# A minibinder against a 2'-5' RNA ligase family protein

The starting design is a 76-residue minibinder that lies across a 2'-5' RNA ligase family protein from Propionibacteriaceae.

Target: MESFFARMEPWRKPEGALHLYVLPGDDTIDRFAAAQRSIDGVEHLPLMPEAYLHCTLQRLAEFDDEVAQQDFTRLGDCLGAALSGLPSFDLTFGGPRAGEVAVEVSAASSPEWDGLVTSSRRAIVEAWGHEPPAPPAAPHLSLAYATGSVGHEKVASLLADVEPIGAMRVGAVHLVSVTVRPERGTFDFTSLANWDLQNSH

Starting binder: SVDDLFSPEDDYRDHRNETEEEKKERRRRRRKRRNVTPENGFAAVAIRQALRTHGASLSPETIEALERLIAQLLTA

Co-folded model of the target and the binder:
């Protein structure tokens, strides 16, 4: 495995990157943390802190210092309108896998996830007048980002018997401000707003 | 600093030896930080921009008050 931060497309700024995330609830976080224990202490493979575990729904082109207050308000109104009519649903995550630059867990795309992506993207276009960057191909969550060279087969062996994560509730969407921290191997975020889907309890 | 309010050092702290009560409190704080209203979150970003743009001309007391306001907005 190689450094994620050396291979990622460089951000224009290290902090303030706006994203829409889906966040795991407490019980799901515990299952991700249990999976992370299999790779704890591997050099150049720091674990994502529980506070920063996330599933990316949509990256935005803008940074938080590039958006006027009225444009934030318009985005919030458009997302609130688009998301309030969508039912909550579950993603089903598999077991963790060693990739080229990260240890990831993936869920299959579904009509509900695809609908959430489409509705979110439509709301962004309505509010800000342009298409956001391409959405992720499928729902995924990173347990760790590599910060340097790591033996791929070693990590794959450590993950071989880790149980699938299973169900993760998608009950809300969060607008977040993200800071990339290559020195920590993390994407730190602050929640700026959230919107519940229907029957999110 | 204001940057610490957006990325608290506590999020990196080792939790392996926490009590059940400490775990419950950490979970409660996490959920609270996730429940930021659009009004409060957007205001916190605007205040951070004001500190970055004008902070050199503000008193230490004013900077400190604005940082406390950001903390309140992000955890309200």
């Amino acid at each position: 495995m190689e450094s994620f931060f050396a291979r990622m497309e460089p951000w224009r700024k290290p902090e303030g990157a706006l994203h829409l995330y889906v966040l795991p609830g407490d019980d799901t976080i515990d299952r991700f943390a249990a999976a992370q224990r299999s790779i704890d202490g591997v050099e150049h493979l720091p674990l994502m802190p529980e506070a920063y575990l996330h599933c990316t729904l949509q990256r935005l082109a803008e940074f938080d210092d590039e958006v006027a207050q009225q444009d934030f308000t318009r985005l919030g109104d458009c997302l609130g309108a688009a998301l309030s009519g969508l039912p909550s649903f579950d993603l089903t995550f598999g077991g963790p896998r060693a990739g080229e630059v990260a240890v990831e867990v993936s869920a299959a795309s579904s009509p509900e996830w695809d609908g959430l992506v489409t509705s979110s993207r439509r709301a962004i276009v309505e509010a800000w007048g342009h298409e956001p960057p391409a959405p992720p191909a499928a729902p995924h969550l990173s347990l760790a980002y590599a910060t340097g060279s790591v033996g791929h087969e070693k990590v794959a062996s450590l993950l071989a018997d880790v149980e699938p994560i299973g169900a993760m509730r998608v009950g809300a969407v969060h607008l977040v401000s993200v800071t990339v921290r290559p020195e920590r191997g993390t994407f730190d975020f602050t929640s700026l707003a959230n919107w519940d889907l229907q029957n999110s309890h | 600093s204001v940057d610490d309010l957006f990325s608290p050092e506590d999020d990196y702290r080792d939790h392996r030896n926490e009590t059940e009560e400490e775990k419950k409190e950490r979970r409660r704080r996490r959920r609270k930080r996730r429940n930021v209203t659009p009004e409060n979150g957007f205001a916190a970003v605007a205040i951070r921009q004001a500190l970055r743009t004008h902070g050199a001309s503000l008193s230490p007391e004013t900077i400190e008050a604005l940082e406390r306001l950001i903390a309140q907005l992000l955890t309200a």

The binder's N-terminal loop rests near the target's Tyr52 and Asp188, and its arginine-rich second helix faces the target's Asp26, Asp30 and Glu50. Its third helix runs past the target's Asp64, Phe72 and Leu192. All structures and outcomes here are computed, and none has been checked by experiment.

## The charged helix and its flanks

The first mutant has glutamine in place of Arg26 and glycine in place of Arg34, and computed binding drops sharply. In the starting design, Arg26 forms a salt bridge with the target's Glu50, while Arg34 lies against its Leu23 and hydrogen-bonds to its Pro24 backbone and Asn194. The mutant has no reliably modelled placement, and either substitution could be responsible.

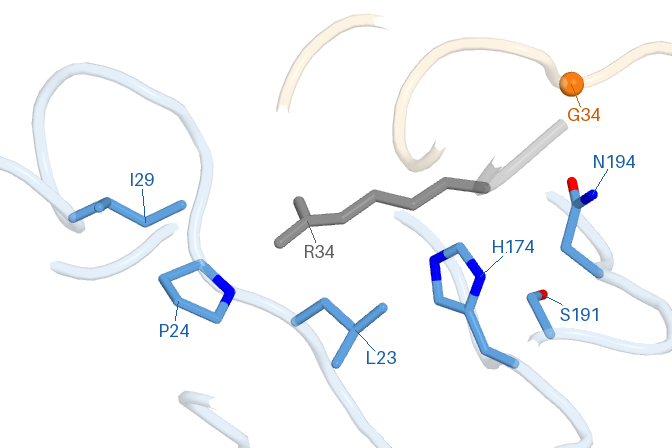
Glycine in place of Arg34, overlaid on the earlier pose near target Leu23, Pro24 and Asn194, with the old side chain gray, the new residue orange and target residues blue. These views use one predicted model apiece and draw its polar contacts as dashes; the text follows the consensus of the predictions, so the two can differ.

Threonine in place of Ala46, in the third helix, leaves predicted binding about the same. Both residues only graze the target's Gln69, so the added hydroxyl and methyl seem to have little to engage.

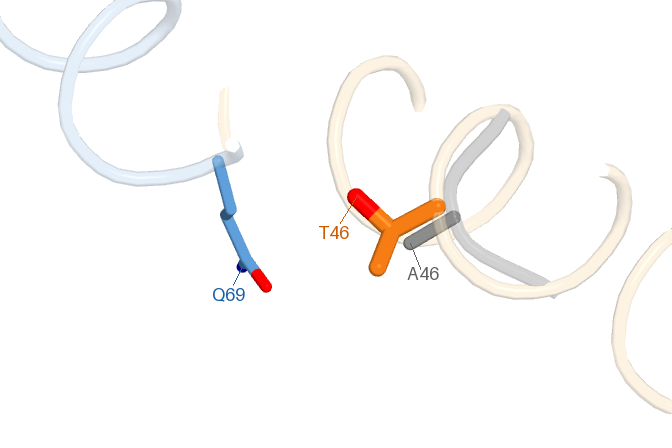
Threonine in place of Ala46, beside target Gln69.

Lysine in place of Arg27 also makes little difference to computed binding. It keeps the packing against the target's Asp26 and the salt bridge to its Asp30, suggesting that either long cation will do.

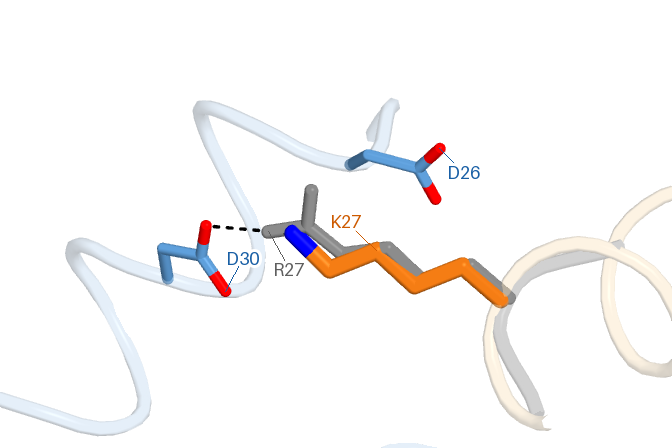
Lysine in place of Arg27, with target Asp26 and Asp30.

## The N-terminal loop

With asparagine in place of Tyr12, the design is a much poorer predicted binder. The tyrosine packs against the target's Pro49, Tyr52, Arg184 and Thr186 and hydrogen-bonds to its Thr186 and Asp188. Asparagine holds no lasting contact, and the binder's Phe6 also loses the target's Thr190. The ring and hydroxyl together probably anchor this loop.

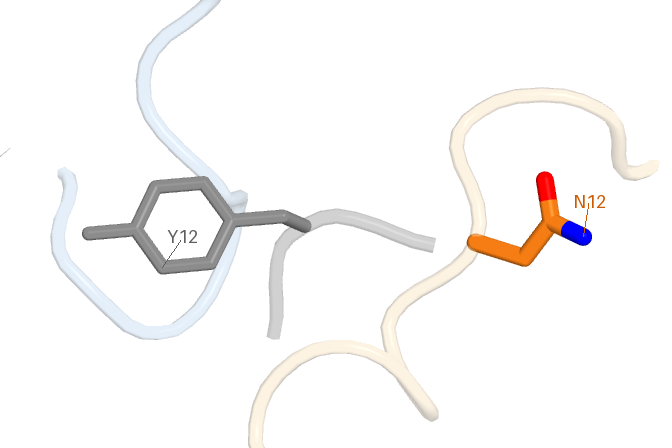
Asparagine in place of Tyr12, with the old binder overlaid on the new pose and no target residue near enough to draw.

## The third helix and the loop before it

Lysine in place of Arg48 raises computed binding. The arginine pairs with the target's Asp64, whereas the lysine pairs with both Asp64 and Glu15. Its compact charged tip may fit better between these acids, though contacts shift elsewhere too. This becomes the best design so far, and Lys48 is carried forward.

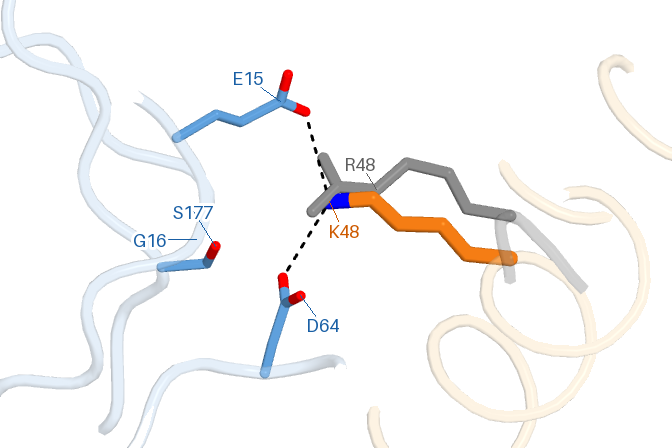
Lysine in place of Arg48, with target Glu15 and Asp64.

With proline in place of Val36, the design is predicted to bind worse. Proline still packs against the target's Ser191 and Leu192, but the backbone hydrogen bonds to its Asn194 disappear. Proline has no amide hydrogen to donate, which may matter while the loop sits this way.

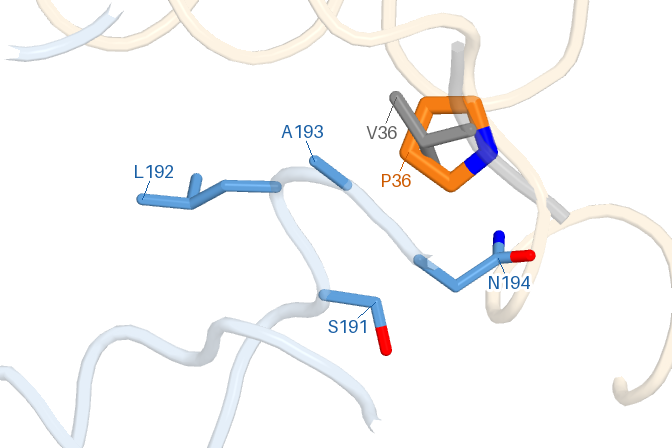
Proline in place of Val36, along target Ser191 to Asn194.

Putting tyrosine in place of both Phe42 and Val45 sends computed binding far down. Tyr42 gains a hydrogen bond to the backbone of the target's Phe72 but loses phenylalanine's packing on its Thr73, Gly76 and Leu175. Tyr45 keeps the target's Asp64 and Leu192 but loses Phe72. Extra bulk and polarity may suit this largely nonpolar patch poorly, though neither substitution is tested alone.

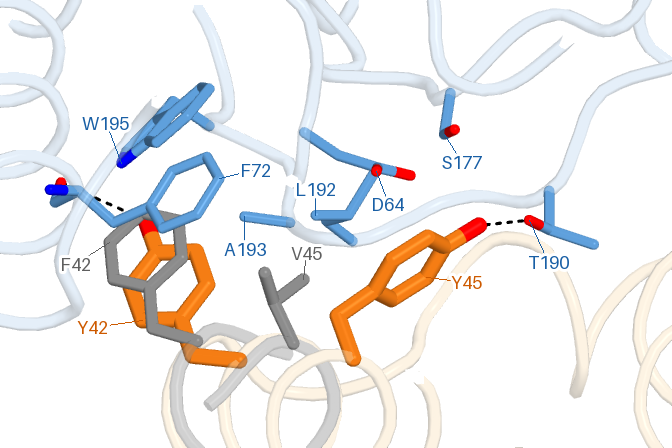
Tyrosines in place of Phe42 and Val45, near target Asp64, Phe72, Leu192 and Ala193.

## Contacts with the target's Tyr52 and Thr190

Serine in place of Asp11, together with proline in place of Leu74, gives a far poorer predicted binder. Serine still touches the target's Tyr52 but loses aspartate's hydrogen bond to it and the packing on its Ala51. Proline gives up leucine's contact with the target's Thr190 and may also distort the fourth helix. The two effects cannot be separated.

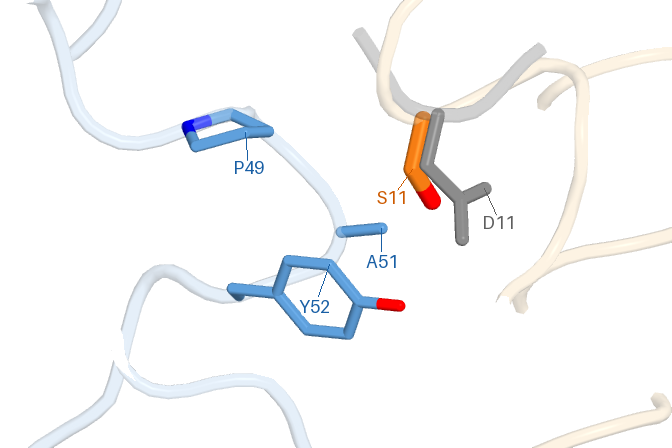
Serine in place of Asp11, with target Pro49, Ala51 and Tyr52.

## Polar contacts along the helices

Isoleucine in place of Arg26 lowers computed binding. The salt bridge to the target's Glu50 goes, isoleucine finds no stable partner, and the binder's Arg30 loses its bridge to the target's Asp26. Positive charge seems useful here, which also fits the earlier mutant carrying glutamine.

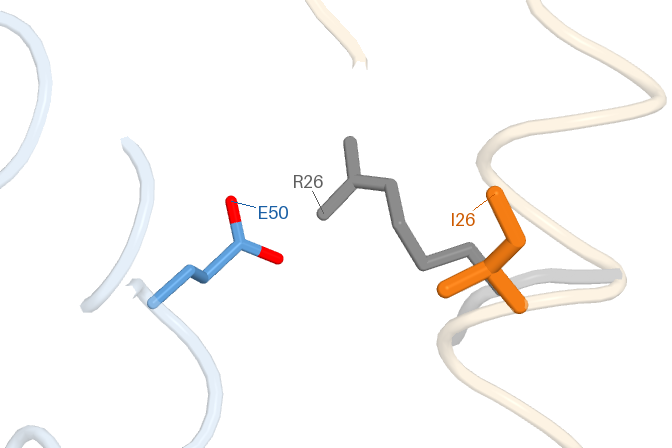
Isoleucine in place of Arg26, near target Glu50.

Predicted binding holds roughly level with asparagine in place of Gln49. The shorter amide keeps the hydrogen bond to the target's Asp64 backbone and the packing on its Asp65. It loses the bond to the target's Val67 backbone, apparently at little cost.

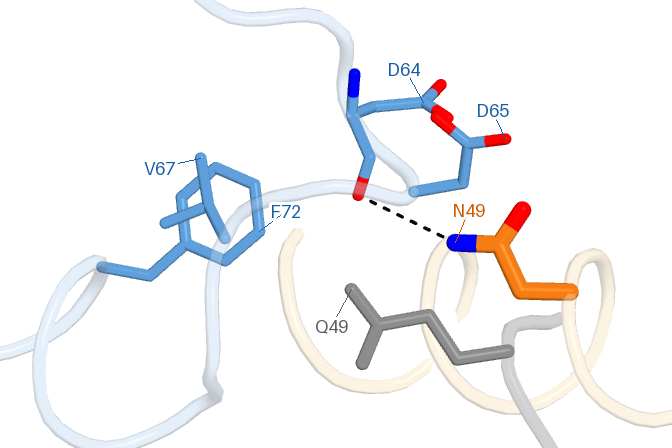
Asparagine in place of Gln49, with target Asp64, Asp65 and Val67.

Glutamine in place of Arg31 leaves computed binding essentially unchanged, although it removes a salt bridge to the target's Asp26. The binder's Arg30 also pairs with that aspartate, which may make Arg31 redundant.

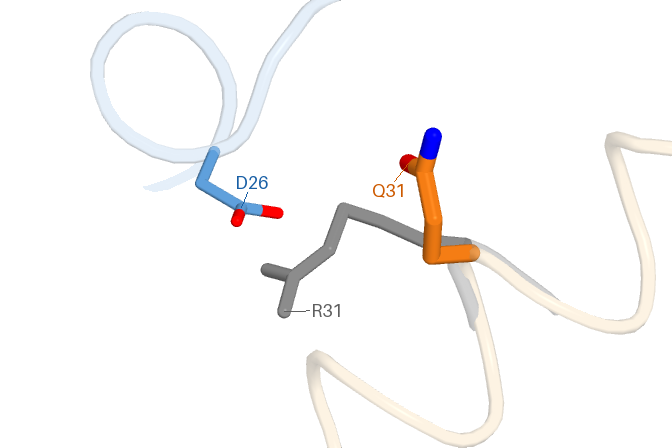
Glutamine in place of Arg31, near target Asp26.

## The target's strands and the rim of the interface

A mutant with phenylalanine in place of Ser7 and asparagine in place of Gln49 is predicted to bind better. In the design it is made from, Ser7 has no steady partner, whereas the new ring packs against the target's Tyr52, Thr179, Asp188 and Phe189. Asn49 hydrogen-bonds to the target's Asp64, and the binder's Asp3 gains a salt bridge to the target's Arg181. Since Asn49 alone made little difference, the gain probably comes from the ring covering unused surface. Both substitutions join Lys48 in the best design so far.

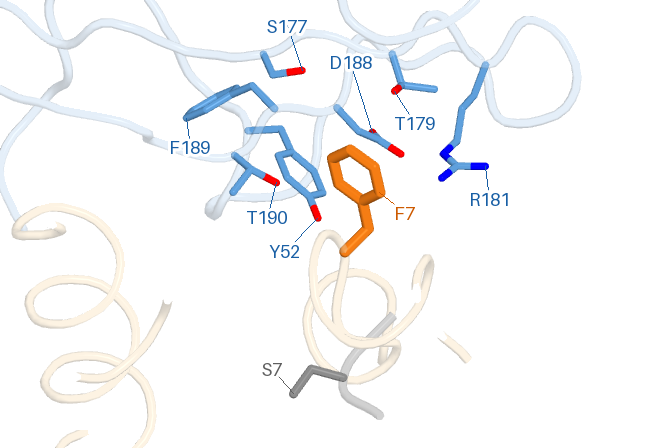
Phenylalanine in place of Ser7, with the old binder overlaid on the new pose, near target Tyr52, Thr179, Asp188 and Phe189.

Glutamate in place of Ala46 barely moves computed binding. It reaches the target's Gln69, which alanine does not steadily touch in this design, while the binder's Asn49 loses its hydrogen bond to the target's Asp64. As with threonine, the position looks tolerant.

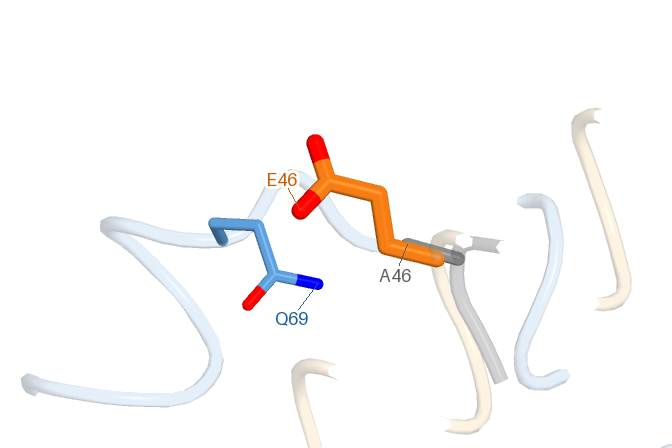
Glutamate in place of Ala46, beside target Gln69.

Computed binding goes down with serine in place of Pro8 and isoleucine in place of Arg16. Proline and serine both just brush the target's Tyr52, and Arg16 had only a marginal contact with its Asp40, so direct contacts explain little. The binder's Asp3 does lose its bridge to the target's Arg181, perhaps because the loop changes shape.

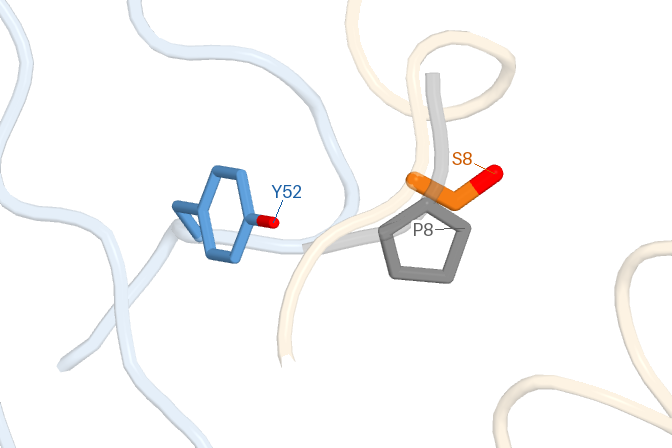
Serine in place of Pro8, near target Tyr52.

Proline in place of Val36, this time with glutamate in place of His54, gives about the same predicted binding. Neither residue at position 54 holds a target contact, and proline packs on the target's Ser191 and Leu192. In this background Val36 already lacks its backbone bonds to the target's Asn194, so proline may have less to disrupt than before, although an effect of Glu54 cannot be excluded.

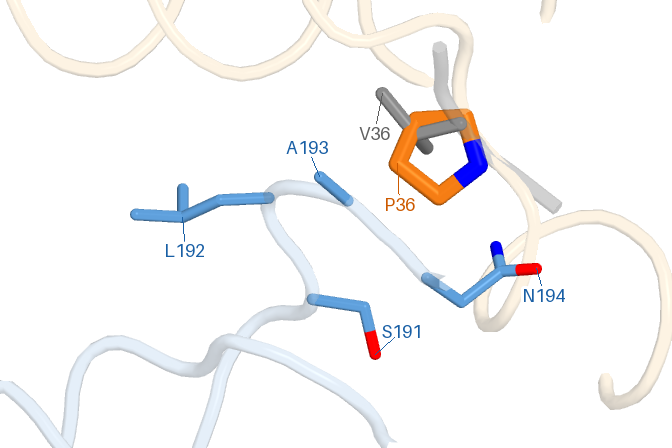
Proline in place of Val36, next to target Ser191, Leu192 and Asn194.

## What this target wants from a binder

The best design overall carries Phe7, Lys48 and Asn49. It is a better predicted binder than the start, with a confidently modelled interface.

Final binder: SVDDLFFPEDDYRDHRNETEEEKKERRRRRRKRRNVTPENGFAAVAIKNALRTHGASLSPETIEALERLIAQLLTA

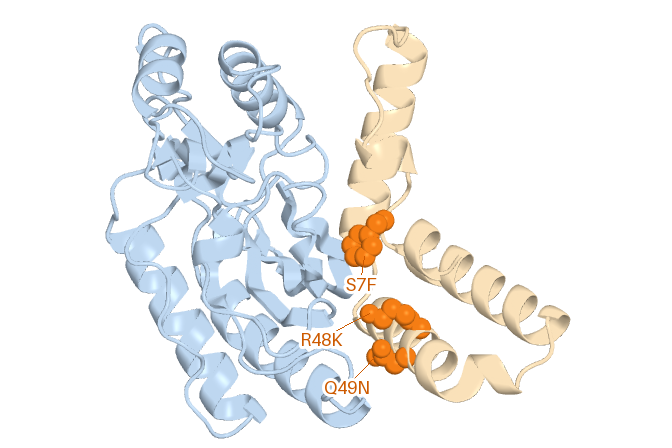
The final complex, with the target pale blue, the binder pale orange and the side chains that differ from the start as orange spheres.

The predictions favor aromatic anchors in the binder's N-terminal loop: phenylalanine at 7 against the target's strands, and tyrosine at 12, packing by the target's Tyr52 and hydrogen-bonding to its Asp188. They also favor cations facing the target's acids, particularly arginine at 26 for Glu50 and lysine at 48 by Asp64. Binder position 27 takes arginine or lysine and 49 takes either amide, while 31 and 46 tolerate the changes tried.

The binder's Phe42 and Val45 supply nonpolar packing in the third helix. They are worth keeping, as are Asp11, Arg34, Leu74, Pro8 and Arg16, though each was changed only as part of a pair. The predictions argue against shrinking Tyr12, removing the charge at 26, putting tyrosines at both 42 and 45, and placing proline at 36 when that stretch of backbone hydrogen-bonds to the target.